# Reshaping a two-helix minibinder for proline dehydrogenase

The starting design was a 70-residue minibinder that laid two helices against a proline dehydrogenase from Penicillium. The target sequence shown may be just one domain of that protein.

Target: MANVFTHIWAFRIFCLSELKRFITHVSSHYQEQPILTGKLHMNYDDIQAQSIAFAKNISLSMAYLLQEEMRLFGPTSTLFPLRVAYQVYKSLGSGQQADIAYLEGIVDQLNQRGLKSARALVFDD

Starting design: SSADVAKELIARFQSHIEDAQAKMAETQKIGDENGEKKEIADAILMILADYVDFLKLLIELLENYVAEHS

A model of the two together, with the target as the first chain:
């Protein structure tokens, strides 16, 4: 259950990052921050806030799953959502250092449980 | 052009909708064929349907941009 949620949240973040790149492209050509409108209004900051919320949901779900039974998931399946969440936090600079430290603790537990490449797969560019 | 970039992104998000809908069909079949998995399959279907609605919302935003800049 939680593994499916984390993958869907990671895909939402990926789509939002593409939308951020689009807004940045438009801003560089017109030197204005566009607001995308429809049933919802979204500027760059709105998209970033949603990305942070989804990244935090991934982080919290991993902490719960590690407490319950990590062997039930197949540990390599967790690396993609963890990497996606890390990239969100990294892009925000010092404001998210506590969230990055939390992810490092999770990845250290994965390493201790036998996933020796976990740090490289989550944190390396 | 910015409108051409938006149209490309719309097409990409529509492809993601199609992928999600294919996963929904697969998940539906698993739940129908395996009664012990029905509850989990139904939960996954709800999450996938919400994800499709999310993508449709993003597409609407981009379609409005294209209409305003065409």
């Amino acid at each position: 259950m939680a593994n499916v949620f984390t993958h869907i949240w990671a895909f939402r973040i990926f789509c939002l990052s593409e939308l951020k790149r689009f807004i940045t492209h438009v801003s560089s050509h017109y030197q204005e921050q566009p607001i995308l409108t429809g049933k919802l209004h979204m500027n760059y900051d709105d998209i970033q806030a949603q990305s942070i919320a989804f990244a935090k949901n991934i982080s919290l779900s991993m902490a719960y799953l590690l407490q319950e039974e990590m062997r039930l998931f197949g540990p390599t399946s967790t690396l993609f959502p963890l990497r996606v969440a890390y990239q969100v936090y990294k892009s925000l600079g010092s404001g998210q250092q506590a969230d990055i430290a939390y992810l490092e603790g999770i990845v250290d537990q994965l390493n201790q449980r036998g996933l020796k490449s976990a740090r490289a797969l989550v944190f390396d560019d | 052009s910015s409108a051409d970039v938006a149209k490309e992104l719309i097409a990409r998000f529509q492809s993601h909708i199609e992928d999600a809908q294919a996963k929904m069909a697969e998940t539906q079949k698993i739940g129908d064929e395996n009664g012990e998995k029905k509850e989990i399959a139904d939960a996954i279907l709800m999450i996938l349907a919400d994800y499709v609605d999310f993508l449709k919302l993003l597409i609407e935003l981009l379609e409005n941009y294209v209409a305003e800049h065409s």

The binder's first helix gathered V5, A6 and L9 around the target's F22, while its R12 formed a salt bridge with the target's E18. The second helix supplied most of the interface. Its I47, Y51 and F54 covered a helical target surface including I8, F11 and L16, its D50 paired with the target's R12, and its far end followed a target loop from L36 to M42.

Every structure and effect on binding described here is a computed estimate, and none was measured.

## 1. I17V/E60D

I17V/E60D was predicted to be beneficial, and both changes were carried forward. Binder E60 had rested against the target's G38 and K39, whereas the shorter aspartate hydrogen-bonded to the K39 backbone. Binder position 17 had no lasting target contact in either form, and binder L55 lost touch with target C15. The new bond is a plausible cause, though the two changes were not separated.

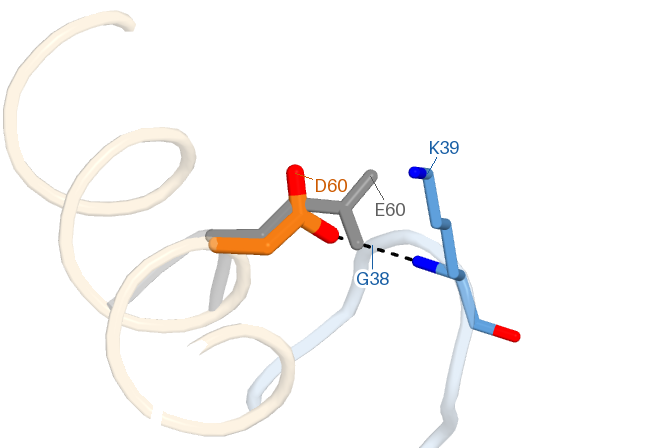
E60D beside target G38 and K39, with the old side chain in gray, the new one in orange and target residues in blue. Each close-up shows one of several predicted models, with close polar atoms joined by dashes; the text follows the consensus of the predictions, so the two can differ.

## 2. A67E

A67E was neutral in the calculation and was not kept. Neither side chain engaged the target steadily, so the added charge presumably had little to act on.

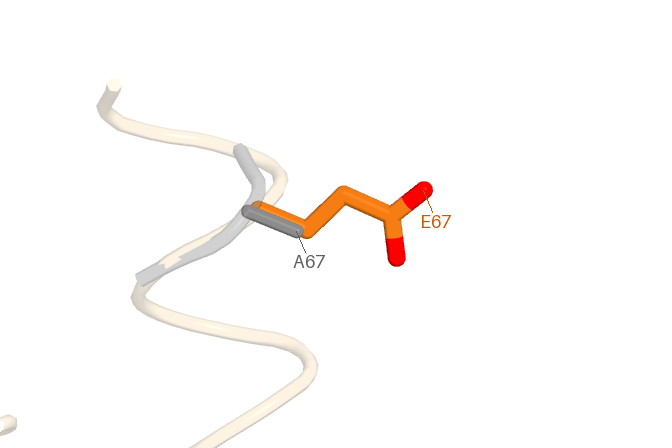
A67E, with no target residue near enough to be drawn.

## 3. I44Y/Y51F

I44Y/Y51F ranked level with the running best and was set aside. Tyrosine at 44 met the target's V4, as isoleucine had. Phenylalanine at 51 still lay against the target's I8, F11 and R12, suggesting that the ring serves this patch without needing a hydroxyl.

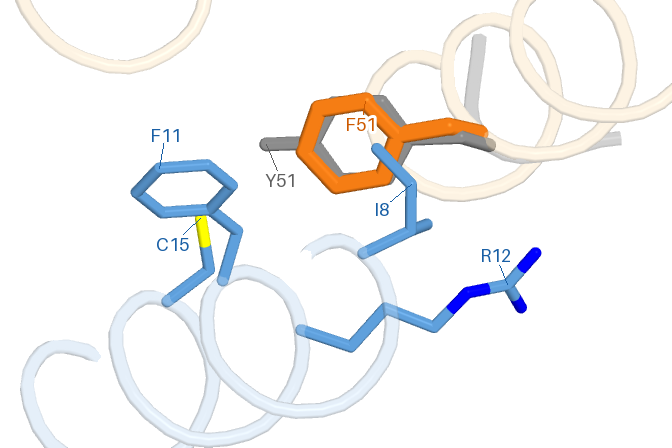
Y51F with target I8, F11, R12 and C15.

## 4. L61G

L61G made no clear difference in silico and was not adopted. Leucine had nestled among the target's L36, T37, L40 and M42, while glycine only grazed the first two. New contacts elsewhere, including binder L62 against target L36 and a hydrogen bond from binder Y65 to target E32, may have compensated.

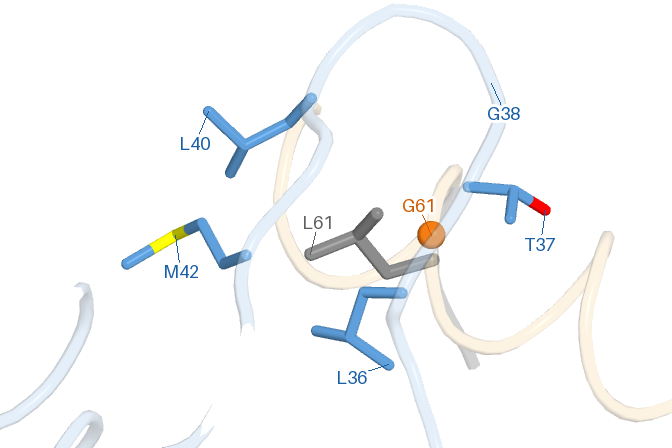
L61G with target L36, T37, G38, L40 and M42.

## 5. I47M/N64E

I47M/N64E brought a large predicted loss and was discarded. The longer methionine kept the target's F5 and I8 but traded V4 for W9. Glutamate at 64 gained a salt bridge to target K39 and gave up asparagine's hydrogen bond to the target's T37 backbone. Binder D60 lost its backbone bond too. A looser hold on the loop may explain the drop, but either change could be responsible.

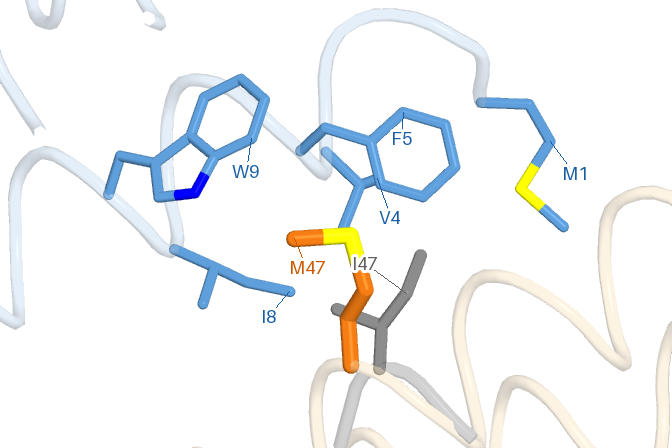
I47M with target M1, V4, F5, I8 and W9.

## 6. D53E/L61F

D53E/L61F underperformed the running best in silico. Binder position 53 had no stable partner on the target before or after. At 61, phenylalanine kept the target's L36 and reached F22 but left T37, L40 and M42, and binder D60 again lost its hydrogen bond. Since glycine was tolerated at 61, excess bulk beside the loop is a reasonable suspect, although D53E cannot be excluded.

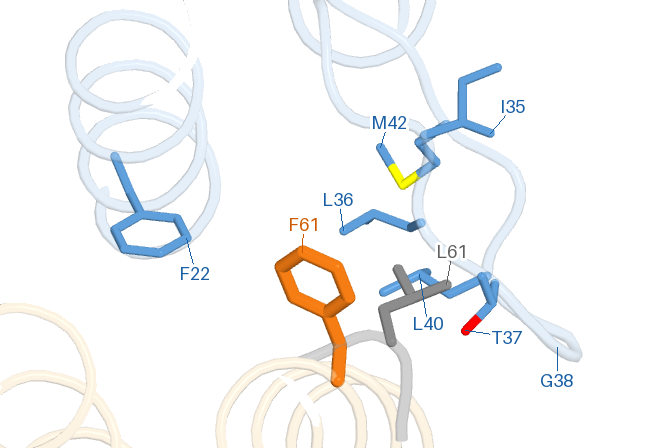
L61F with target residues including F22, L36, T37, L40 and M42.

## 7. A6Y/L9S

A6Y/L9S was disfavored by the calculation and dropped. Both original side chains had leaned on the target's F22. Tyrosine kept that contact and added target H25, but serine merely brushed target E18. The binder shifted, taking its V5 off target F22 and breaking its D60 hydrogen bond. Adding bulk at one position while removing nonpolar surface at the other may have spoiled the fit around the ring.

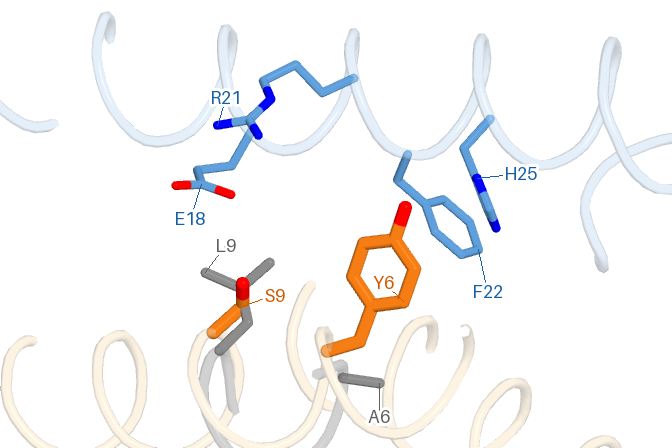
A6Y/L9S near target E18, R21, F22 and H25, with the old binder overlaid on the new pose.

## 8. V5A/A49S

V5A/A49S was predicted to be neutral, so the running best stood. Alanine at 5 still reached the target's F22, suggesting that a methyl group suffices there. Binder position 49 made no persistent target contact either way.

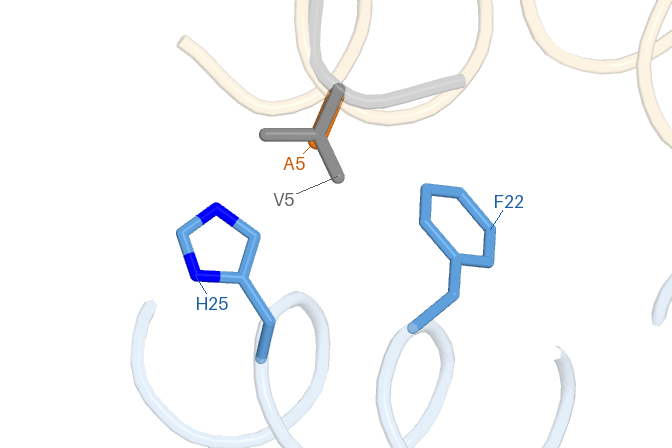
V5A next to target F22 and H25.

## 9. L57A

L57A ranked about the same as the running best and was not retained. Leucine had touched the target's K39 and L40, and alanine held on to L40 alone. The extra reach apparently contributed little.

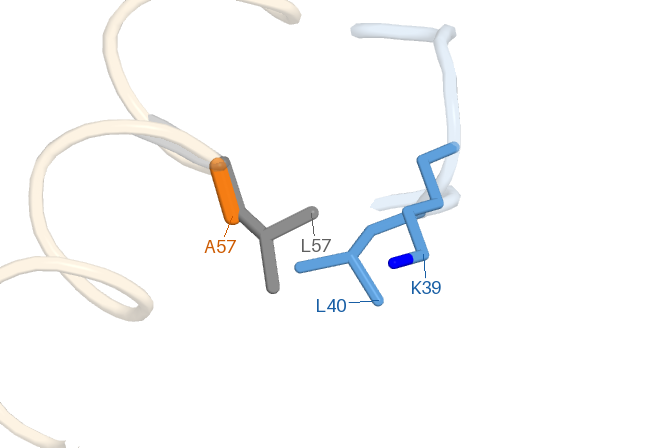
L57A facing target K39 and L40.

## 10. V5T/E8N

V5T/E8N gave neither a predicted gain nor a loss and was left behind. Threonine, similar in shape to valine, preserved the contact with the target's F22. Neither glutamate nor asparagine at 8 met the target consistently.

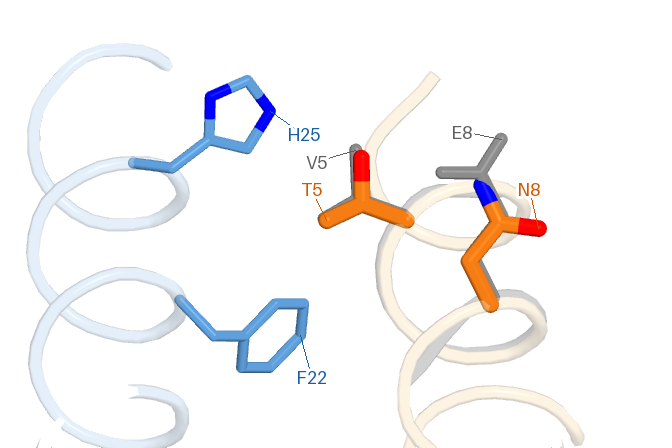
V5T/E8N with target F22 and H25.

## 11. D60S

D60S was predicted to be deleterious, and aspartate stayed. Serine lost the hydrogen bond to the target's K39 backbone and found no steady replacement. As the original glutamate also lacked this bond, aspartate seems to place an acceptor at a suitable distance from the loop.

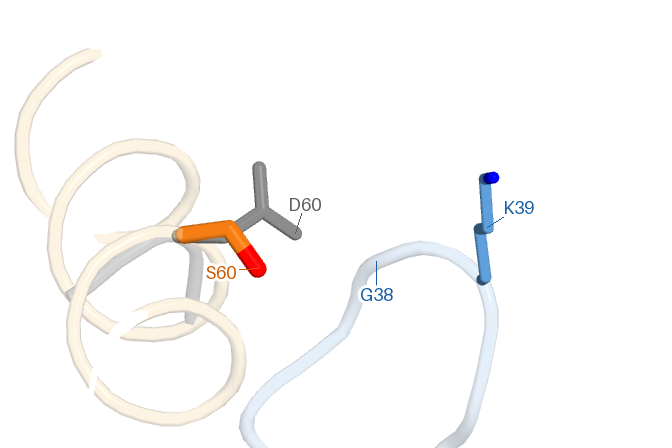
D60S beside target G38 and K39.

## 12. Y51E/L58N

Y51E/L58N ranked far lower and was rejected. Binder Y51 had covered the target's I8, F11 and R12, while binder L58 lightly skimmed target C15, L16, L19 and M42. The variant could not be placed reliably on the target, so its contacts are unknown. Polar groups probably suit these largely nonpolar surfaces poorly, but neither change was tested alone.

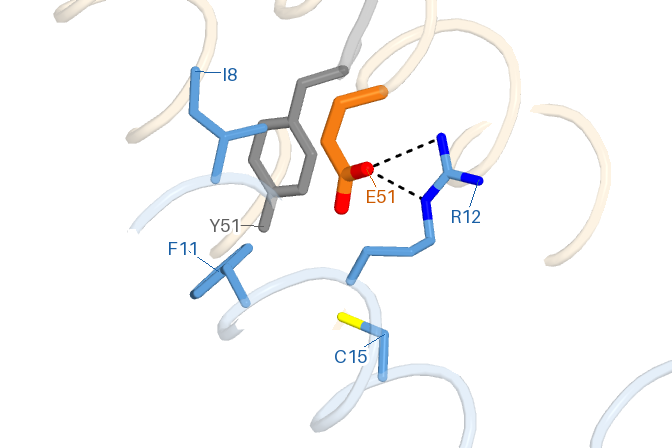
Y51E with target I8, F11, R12 and C15.

## 13. F13S

F13S produced a predicted gain and joined I17V/E60D in the running best. Phenylalanine had pressed against the target's C15 and E18, whereas serine had no regular contact. Elsewhere, binder S2, M46 and I47 picked up target V26, V4 and H7, respectively, while binder A43, I44 and I47 let go of target M1, V4 and F5. Removing the ring may have let the helices settle differently, though the contacts alone do not explain the gain.

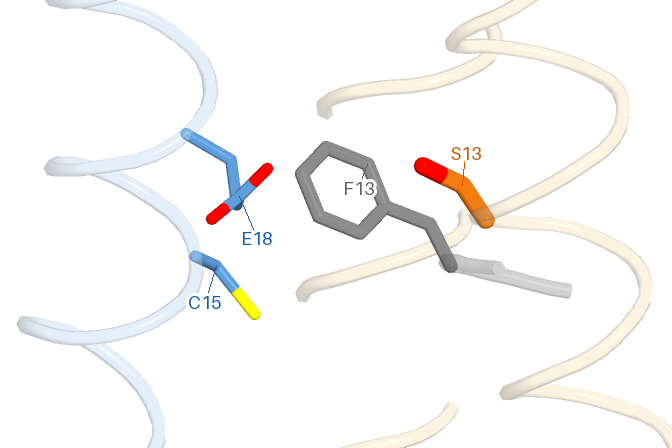
F13S near target C15 and E18.

## 14. I47V/F54S

I47V/F54S matched the new running best in silico without replacing it. Valine, branched like isoleucine, retained the target's V4, H7, I8 and F11. Serine at 54 kept target C15 but surrendered R12 and L16. That loss of packing had little apparent cost, perhaps offset by binder Y51 reaching target F14.

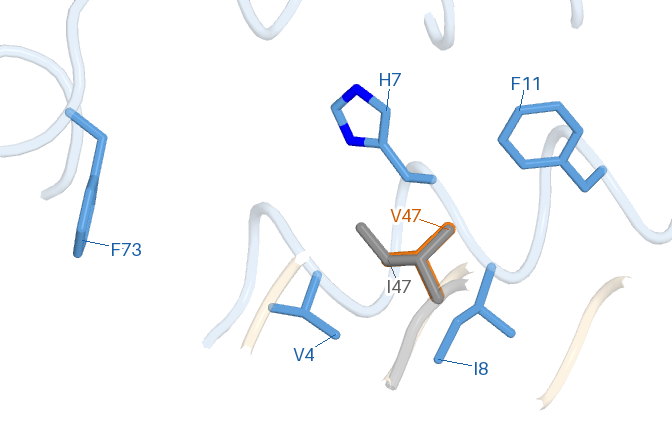
I47V among target V4, H7, I8, F11 and F73.

## 15. L9Y

The calculation was indifferent to L9Y, which was not carried forward. Tyrosine maintained leucine's contact with the target's F22 and exchanged target E18 for R21. Either an aliphatic or an aromatic side chain seems able to cover this part of F22.

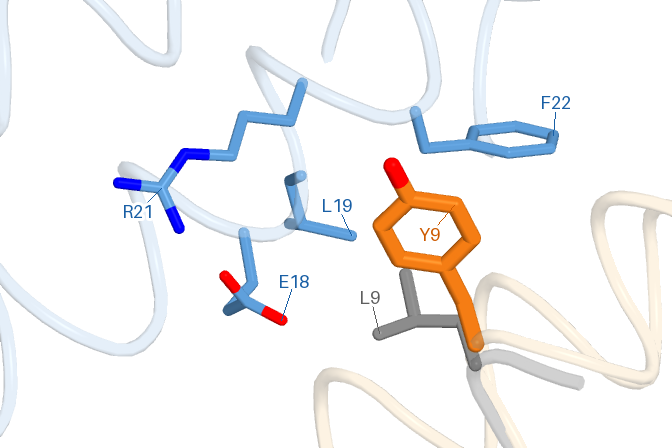
L9Y with target E18, L19, R21 and F22.

## 16. I40W/M46E

I40W/M46E was computed to be neutral and was passed over. Isoleucine at 40 had scarcely reached the target's L72 and F73, while tryptophan settled against F73. Glutamate at 46 touched target V4 as methionine had, presumably through the nonpolar part of its side chain.

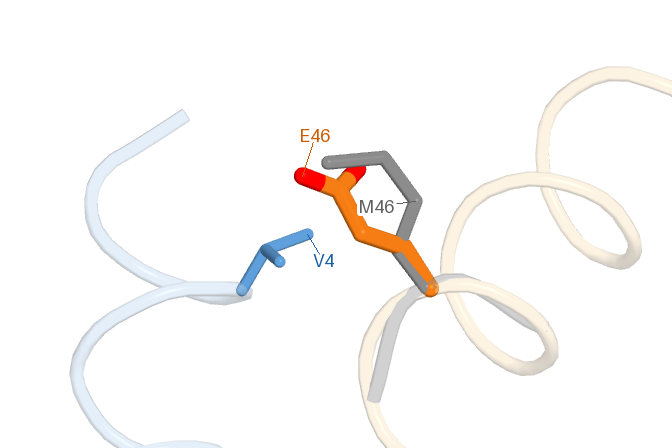
M46E next to target V4.

## 17. I40F

I40F also ranked alongside the running best and was not taken up. Like tryptophan, phenylalanine turned a glancing contact into packing against the target's F73. An aromatic ring evidently fitted here, but without a predicted benefit.

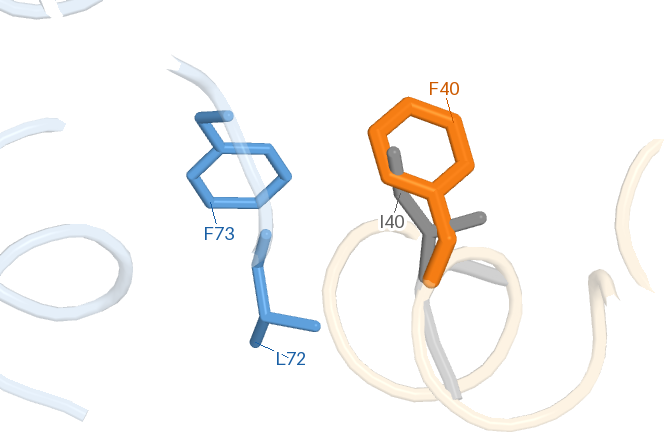
I40F with target L72 and F73.

## The best design and what the target wants

The best design overall carried F13S/I17V/E60D and ranked far above the start, with a confidently predicted interface.

Final design: SSADVAKELIARSQSHVEDAQAKMAETQKIGDENGEKKEIADAILMILADYVDFLKLLIDLLENYVAEHS

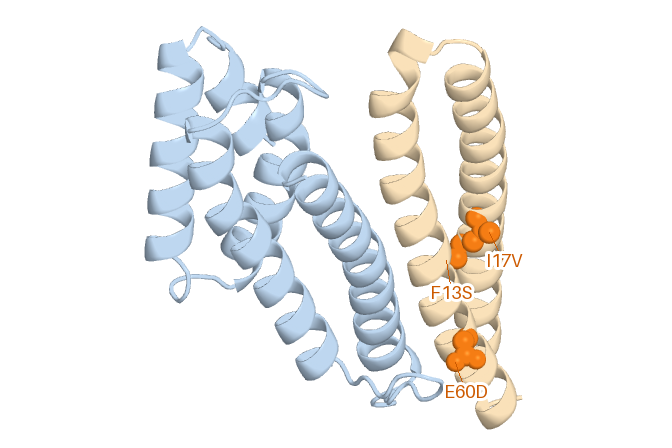
The final complex, with the target in pale blue, the binder in pale orange and the side chains changed by F13S/I17V/E60D as orange spheres.

The predictions favor a largely nonpolar face on the binder's second helix: a branched side chain at 47 against the target's V4, H7, I8 and F11, an aromatic ring at 51 over target F11 and C15, and leucine at 58 by target C15 and L19. Along the target loop, they favor short polar side chains that bond to the backbone, with binder D60 meeting K39 and binder N64 meeting T37. Of these positions, only 60 was changed on its own.

On the first helix, the favored design has a small serine in place of phenylalanine at 13, and its V5, A6 and L9 join its L62 and Y65 around the target's F22. It also keeps salt bridges from binder R12 to target E18 and from binder D50 to target R12, although neither was tested.

Binder positions 5, 54, 57 and 61 tolerated smaller side chains, and extra bulk at 40 added nothing. The calculations argue against shortening D60 to serine. Less certainly, because the changes came in pairs, they also argue against combining charged or polar residues at 51 and 58, methionine at 47 with glutamate at 64, a bulky ring at 61, and a large residue at 6 with a small polar one at 9.